Biochemist: The target is a putative single-stranded DNA-binding protein from a viral metagenome: MPSLNKWEIIGHLGSEPEMRFTPSGAPVTSFNIATNYGYGERKETVWARVTCWNKQAEFANQYGSKGSLARVEGEARMTSYENKEGETRYNLELTAREVMFLDKRKQEETTEDEGEF

The starting design is an 85-residue minibinder: SLSELEELEEEVRELIKLLREEGIEVERSLDPNDDGETYELEITPEDKDGNPWAFFRDDITAEELPEAFRNAIKLLKFVLEEARR

Predicted complex (target, then binder):
Amino acid sequence: MPSLNKWEIIGHLGSEPEMRFTPSGAPVTSFNIATNYGYGERKETVWARVTCWNKQAEFANQYGSKGSLARVEGEARMTSYENKEGETRYNLELTAREVMFLDKRKQEETTEDEGEF
Amino acid sequence: SLSELEELEEEVRELIKLLREEGIEVERSLDPNDDGETYELEITPEDKDGNPWAFFRDDITAEELPEAFRNAIKLLKFVLEEARR
Repeated sequence: MPSLNKWEIIGHLGSEPEMRFTPSGAPVTSFNIATNYGYGERKETVWARVTCWNKQAEFANQYGSKGSLARVEGEARMTSYENKEGETRYNLELTAREVMFLDKRKQEETTEDEGEF
Repeated sequence: SLSELEELEEEVRELIKLLREEGIEVERSLDPNDDGETYELEITPEDKDGNPWAFFRDDITAEELPEAFRNAIKLLKFVLEEARR
């Protein structure tokens, strides 16, 4: 059966990339990215946890920083866990296949809203 | 297609020339992966002050190379516009 799972977003990193190694030595880097859904007064922030593997992991760790503007494309999945109160919580996860860092020259803290991430 | 890929590679070369005129050096590499079936593409423009931009895509099949290059061109055009402001 044919399938396509491709999710592409542009957003800002909400955390520093964190690189770790699996027991077999494979590098993995993760970070949170924030993008928007909707417009105007109904605009909502959408958070995704991005996971990068192997050379992609090294790349993201080298070039990414908290607050970086990035375009990420990869496969999407929803994961879940139960908190201490037995409530199901969901995470939107993106396994990156392509990453692009699009920082503006010398742009750091740009808006009041971004200070609350 | 092969013809589309050749056109895209020419466009990348032209964009790199234009970026160099603006003082931006571009490192790029297209390397085969160990599986013999896929490639990785990396493009990292950097201005004279060391402010980098970056593009990386892995696991690219031959059929996907044109798409990967089209996306890399988006970065190069973005950087060129930034440089000309």

Where do they meet?

Structural biologist: The binder's third strand pairs with the target strand running from R97 to F101. Nearby, the target presents helical residues K55, Q56, F59 and Y63, and a loop from L102 to Q107 that includes basic K104, R105 and K106. Every structure and outcome here is computed, not measured.

Biochemist: Is E40->L/F56->M predicted to be an improvement or a regression in binding?

Structural biologist: An improvement, so it becomes the working design. On the binder's second strand, L40 gives up a salt bridge to target K55 but still rests against it. On the third, M56 keeps phenylalanine's contacts with target K55, Q56 and F59 and its backbone hydrogen bond to V99. Flexible methionine may fit better, though either replacement could be responsible.

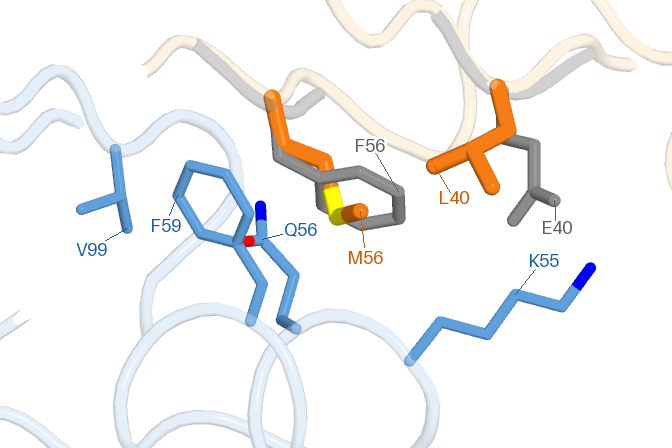
E40->L/F56->M beside target K55, Q56, F59 and V99, with old side chains gray, new ones orange and target residues blue. In every panel, a dashed line is a polar contact in that particular model; the description keeps to bonds found in a majority of the models.

Biochemist: Would P52->F/R57->Y/E64->Y help or hurt the modelled interaction?

Structural biologist: Hurt, badly. The binder can no longer be placed reliably. Its P52 lay against target Y63, while R57 and E64 formed salt bridges to target E98 and R97. Three aromatics add bulk and remove both charges, but I can't single out a culprit.

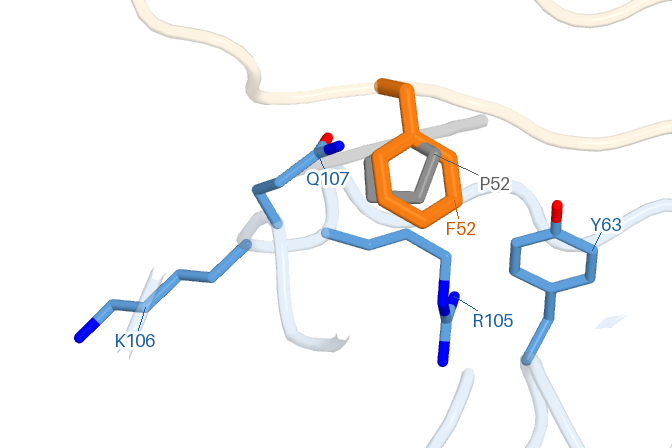
P52->F near target Y63 and R105 to Q107.

Biochemist: Claim: D58->E/N71->Q is predicted to bind better than the working design. Agree or disagree?

Structural biologist: Disagree; it comes out far worse. Binder E58 keeps the backbone bond to target R97 and adds packing there. On the binder's second helix, the longer Q71 shifts its hydrogen bond from target E98 to target R71. These modest changes don't explain so large a drop.

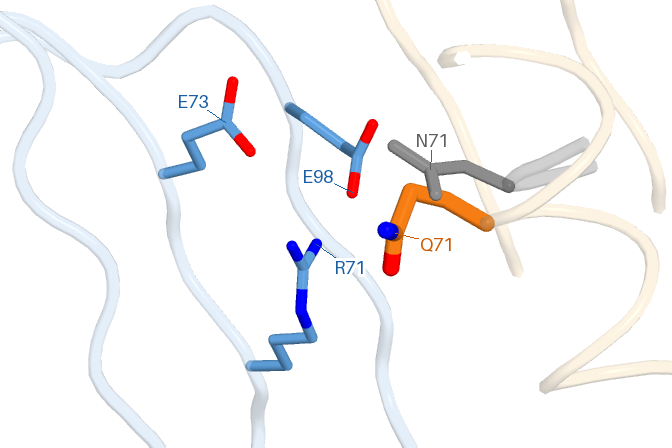
Binder N71->Q with target R71, E73 and E98.

Biochemist: Is F55->I/R57->F/D59->Q an improvement or a regression?

Structural biologist: A large predicted regression, with no dependable binding arrangement. All three sit on the pairing strand, where F55 contacted target E98 and M100, R57 paired with target E98, and D59 hydrogen-bonded to target R97. Changing them together may disturb that strand's fit.

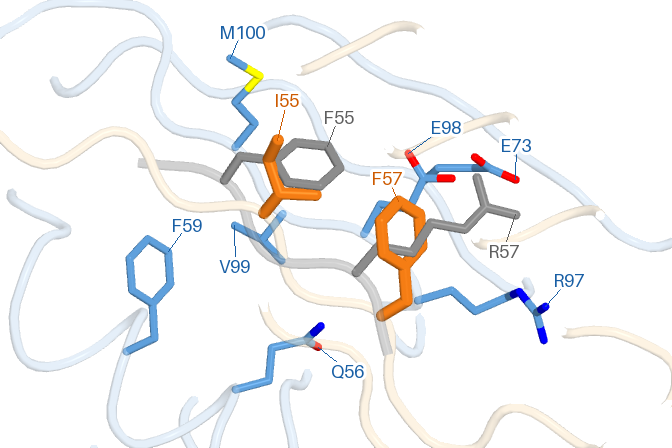
F55->I/R57->F beside target R97 to M100.

Biochemist: Would N51->L/A54->L help or hurt?

Structural biologist: Hurt greatly; the prediction finds no convincing complex. Binder N51 touched target K104, and A54 sat against target F59 and Y63 while bonding to the F101 backbone. Leucine may be too large at 54, though the loop replacement could also matter.

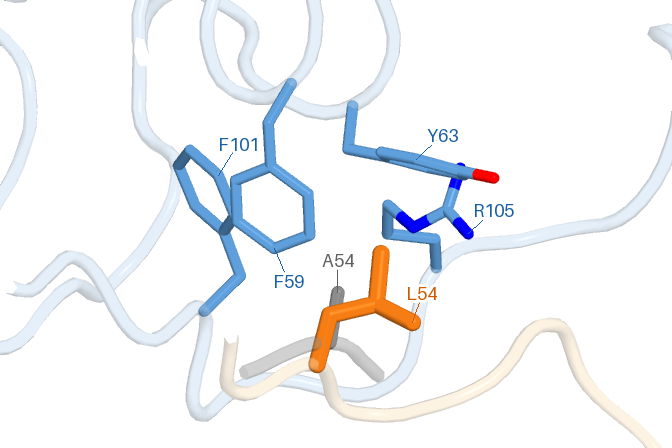
A54->L among target F59, Y63 and F101.

Biochemist: Suppose I claim P52->Q/M56->I/E64->Y binds better.

Structural biologist: I disagree; predicted binding is worse. Binder Q52 gains contact with target Q107 and a backbone bond to R105, and I56 adds packing against target V99. But target R97 loses its salt bridge to binder position 64 and its hydrogen bond to D59, perhaps outweighing those gains.

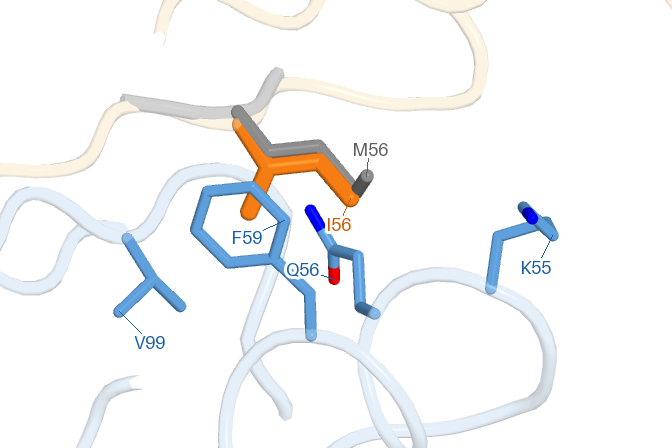
M56->I with target K55, Q56, F59 and V99.

Biochemist: Is F55->I/M56->F a step forward or back?

Structural biologist: A long step back, with no trustworthy pose predicted. Binder F55 covered target E98 and M100, while M56 faced the target helix. Both designs containing I55 lose their pose, suggesting the ring matters, but neither isolates it.

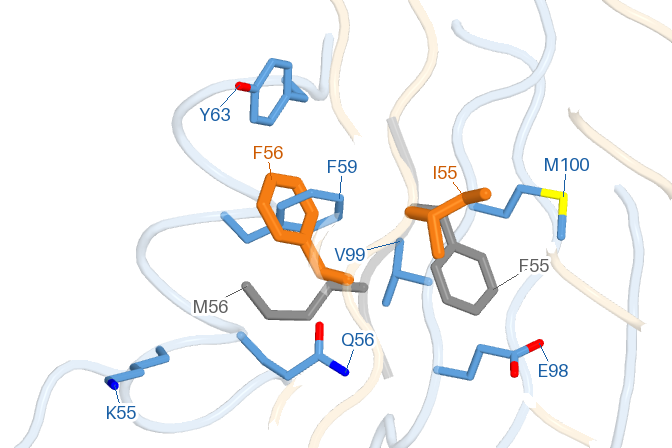
F55->I/M56->F overlaid on the earlier pose, near target Q56, F59, E98 and M100.

Biochemist: Does P52->K/E67->N help or hurt?

Structural biologist: It hurts predicted binding. Binder K52 leaves target Y63 and only grazes the loop, whose positive charge may repel it. Binder N67 sheds an unfavorable approach to target E73, but also the salt bridge to K6.

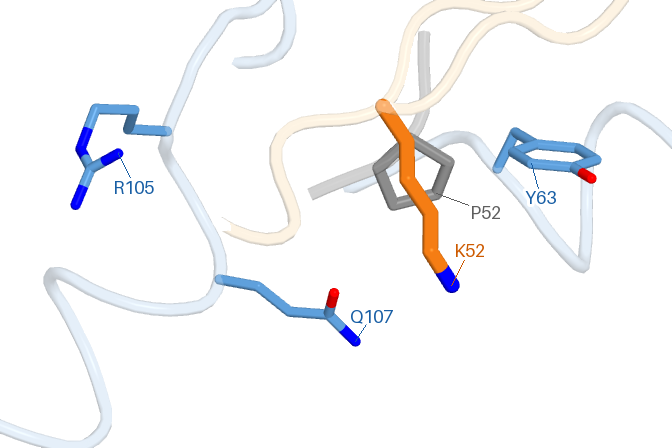
P52->K near target Y63, R105 and Q107.

Biochemist: Claim: N51->E/P52->E/R57->A beats the working design. Agree?

Structural biologist: Agree, it is predicted to bind better, and all three carry forward. Binder E51 extends its reach from target K104 to R105 and K106. Binder E52 hydrogen-bonds to target Y63 and the R105 backbone. Acidic side chains plausibly suit this basic loop. Binder A57 sacrifices the salt bridge to target E98 but removes a positive charge beside R97, so the credit may be shared.

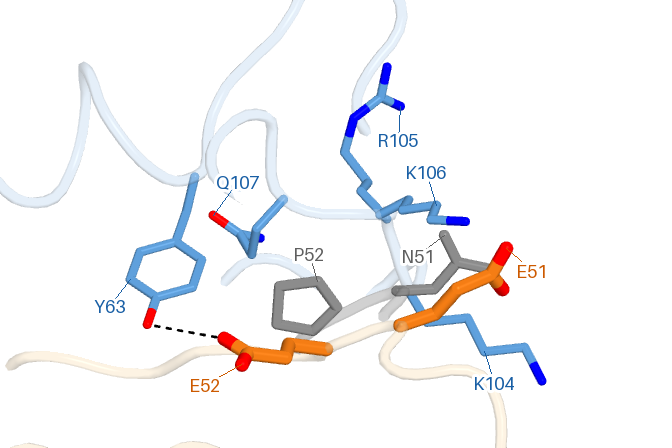
N51->E/P52->E with target Y63 and K104 to Q107.

Biochemist: Is M56->F/L75->F an improvement or a regression?

Structural biologist: A predicted regression. Binder F56 leaves target K55 and gains packing against A60, V99 and F101. On the binder's second helix, F75 reaches target L102 as well as M100. The added contacts don't account for the decline.

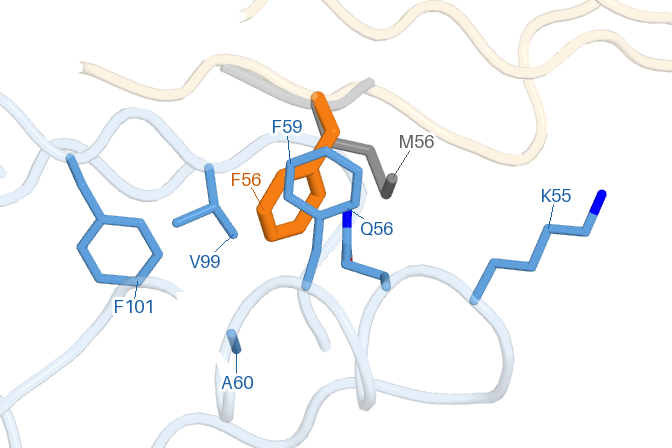
M56->F among target Q56, F59, A60, V99 and F101.

Biochemist: Would E51->D/M56->F help or hurt?

Structural biologist: Hurt considerably, by prediction. The binder's shorter D51 loses target R105 while bonding to the Q107 backbone, and F56 keeps methionine's contacts and adds a hydrogen bond to target Q56. The cause is unclear, though phenylalanine at 56 again accompanies a loss.

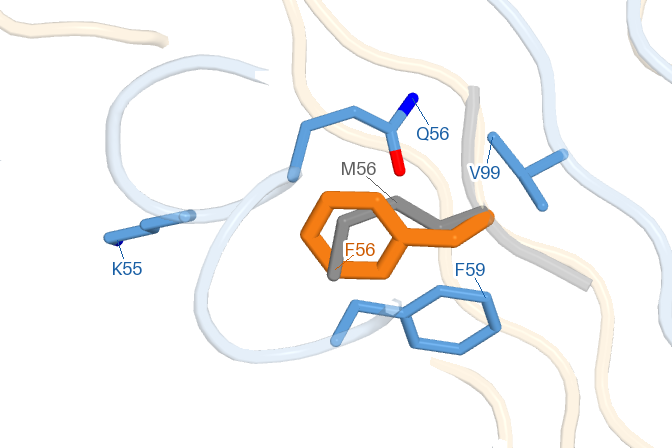
M56->F beside target K55, Q56, F59 and V99.

Biochemist: Claim: T44->V/A54->L makes a better binder. Agree or disagree?

Structural biologist: Disagree; it is modelled as far worse. On the binder's second strand, V44 nearly loses threonine's contact with target Y63. Binder L54 keeps its backbone bond and touches target F59, Y63 and F101, but may crowd them. Both designs containing it fare very poorly.

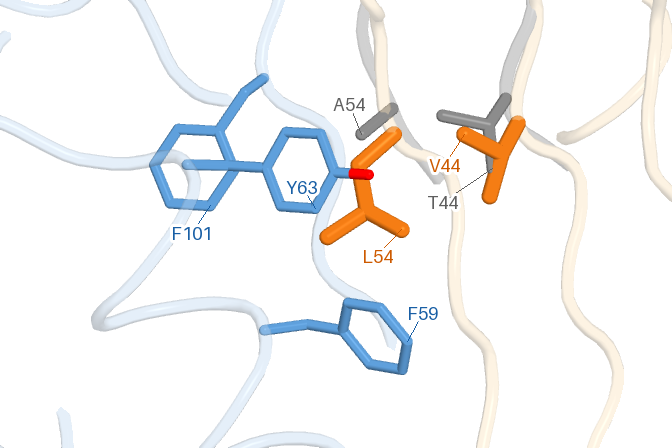
T44->V/A54->L with target F59, Y63 and F101.

Biochemist: Is D58->A/L75->F an improvement or a regression?

Structural biologist: A predicted improvement, and the new working design. Binder A58 retains the backbone bond to target R97 and now touches Q56, while F75 spans target M100 and L102, a hydrophobic patch suited to a broad ring. F75 also appeared in a losing design, so it is no guarantee alone.

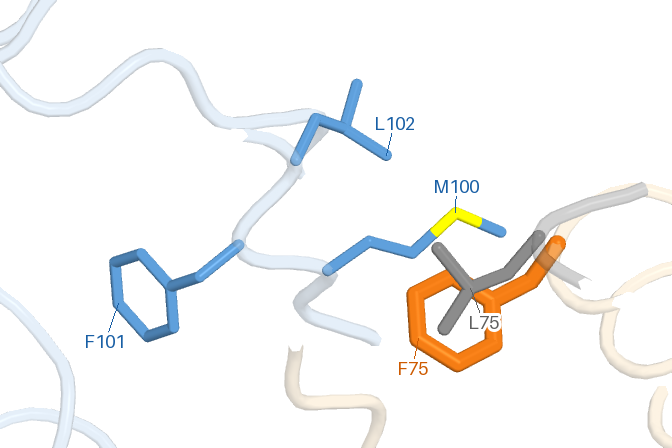
L75->F beside target M100, F101 and L102.

Biochemist: Would L40->R/D49->N/E51->D help or hurt?

Structural biologist: Hurt severely, leaving the predicted placement uncertain. Binder L40 touched target K55, where arginine could be repelled. Binder D49 and E51 engaged the target's basic loop, so neutralizing one and shortening the other may weaken that match.

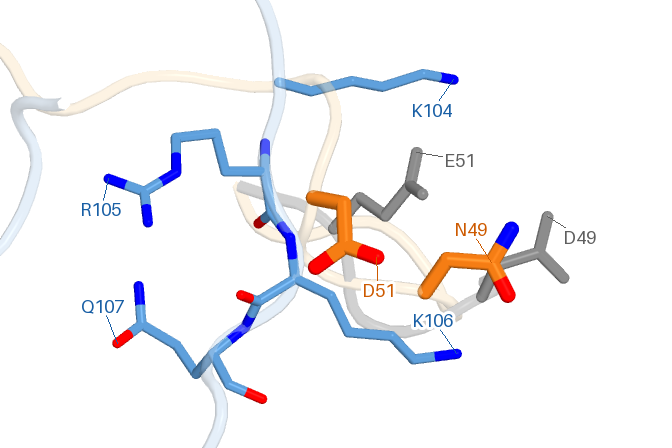
D49->N/E51->D overlaid on the earlier pose, beside target K104 to Q107.

Biochemist: Would you agree that D49->E/E51->T binds better?

Structural biologist: No, it is expected to bind worse. Binder E49 loses the hydrogen bond to target K106, and T51 retains only target K104. Neighboring binder E52 and W53 lose hydrogen bonds too, suggesting this loop works as a unit.

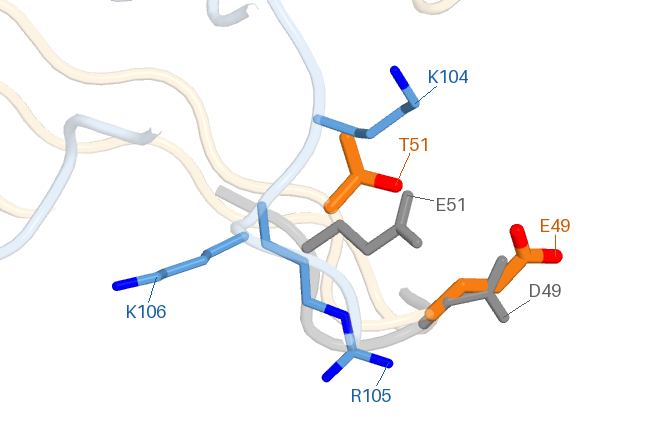
D49->E/E51->T with target K104, R105 and K106.

Biochemist: Is M56->R/E64->D/A68->L a gain or a loss?

Structural biologist: A large predicted loss. Binder R56 keeps its strand pairing but puts a charge against hydrophobic target F59. The shorter binder D64 loses the salt bridge to target R97, which also loses its bond to binder D59. Binder L68, like alanine, scarcely reaches target E98.

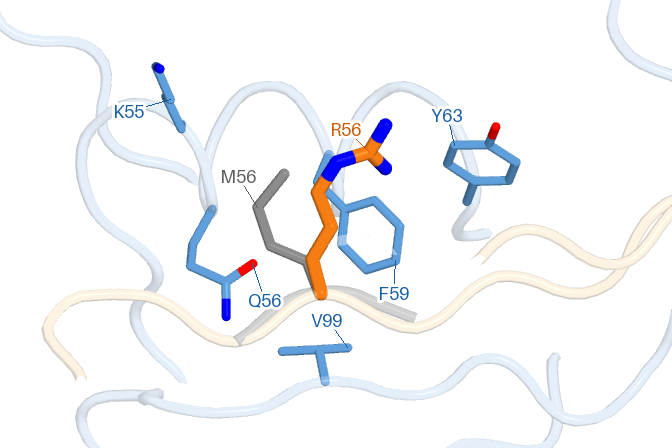
M56->R near target Q56, F59 and V99.

Biochemist: Does W53->Y/F55->Y help or hurt?

Structural biologist: It hurts sharply, with no credible complex predicted. Binder W53 lay along target L102 to K104 and hydrogen-bonded to the L102 backbone. Tyrosine may not reproduce that fit, while at 55 it adds a hydroxyl that may be hard to accommodate.

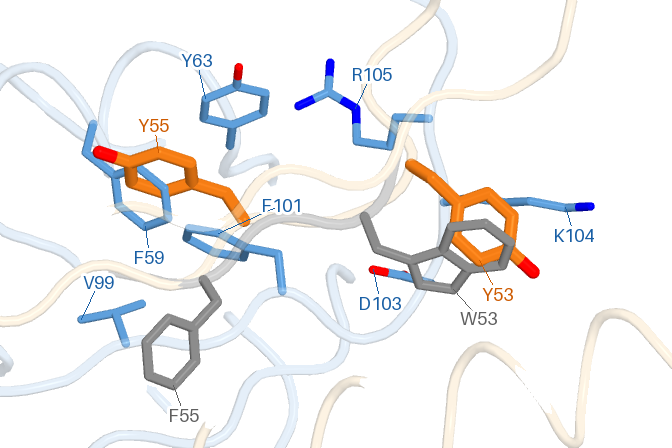
W53->Y/F55->Y overlaid on the earlier pose, near target V99, F101, D103 and K104.

Biochemist: Claim: W53->D/N71->M improves binding. Agree or disagree?

Structural biologist: Disagree; the prediction is far worse and settles on no reliable pose. Aspartate removes tryptophan's broad surface from the target loop, and methionine lacks the amide that linked binder N71 to target E98. Either could be costly.

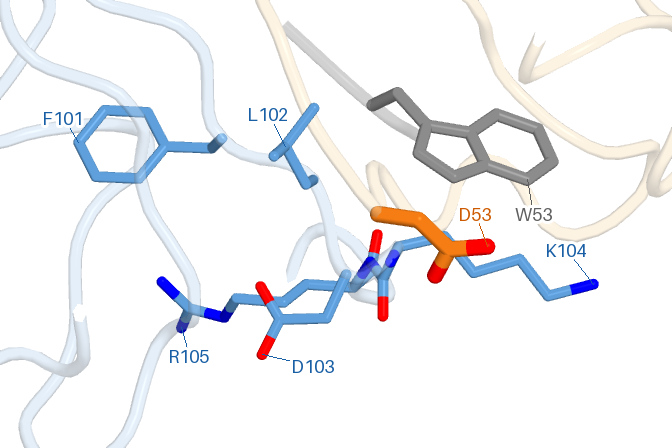
W53->D overlaid on the earlier pose, beside target F101 to R105.

Biochemist: Is A58->V/E64->R an improvement or a regression?

Structural biologist: Neither; predicted binding is on par, so the working design stays. Binder V58 adds packing against target R97, while R64 turns a salt bridge with that residue into a like-charge encounter. The effects may cancel, or the bridge may matter little.

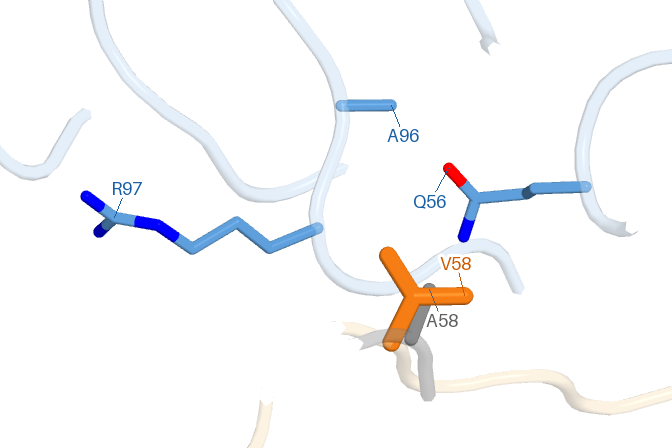
A58->V with target Q56, A96 and R97.

Biochemist: Which design is best overall?

Structural biologist: The one carrying E40->L/N51->E/P52->E/F56->M/R57->A/D58->A/L75->F, with a confidently modelled interface and far better predicted binding than the start: SLSELEELEEEVRELIKLLREEGIEVERSLDPNDDGETYLLEITPEDKDGEEWAFMAADITAEELPEAFRNAIKFLKFVLEEARR

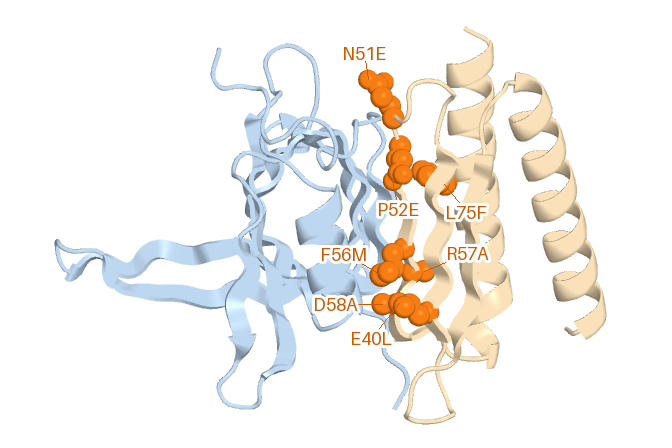
The final complex, with the target pale blue, the binder pale orange and side chains differing from the start as orange spheres.

Biochemist: What does this target want from a binder?

Structural biologist: The predictions favor a strand whose positions 54, 56 and 58 pair with the backbones of target F101, V99 and R97. Along it, they favor small alanines at 54, 57 and 58, phenylalanine at 55 and flexible methionine at 56. The binder's loop does best with acidic D49, E51 and E52 facing the target's basic loop, and W53 alongside. Binder F75 covers target M100 and L102, while L40 and T44 meet target K55 and Y63.

Designs fare worse with leucine at binder position 54, phenylalanine, isoleucine or arginine at 56, lysine at 52, shorter side chains at 51, or replacements of W53, F55 or N71. Since the replacements always come in groups, each of these preferences is an inference.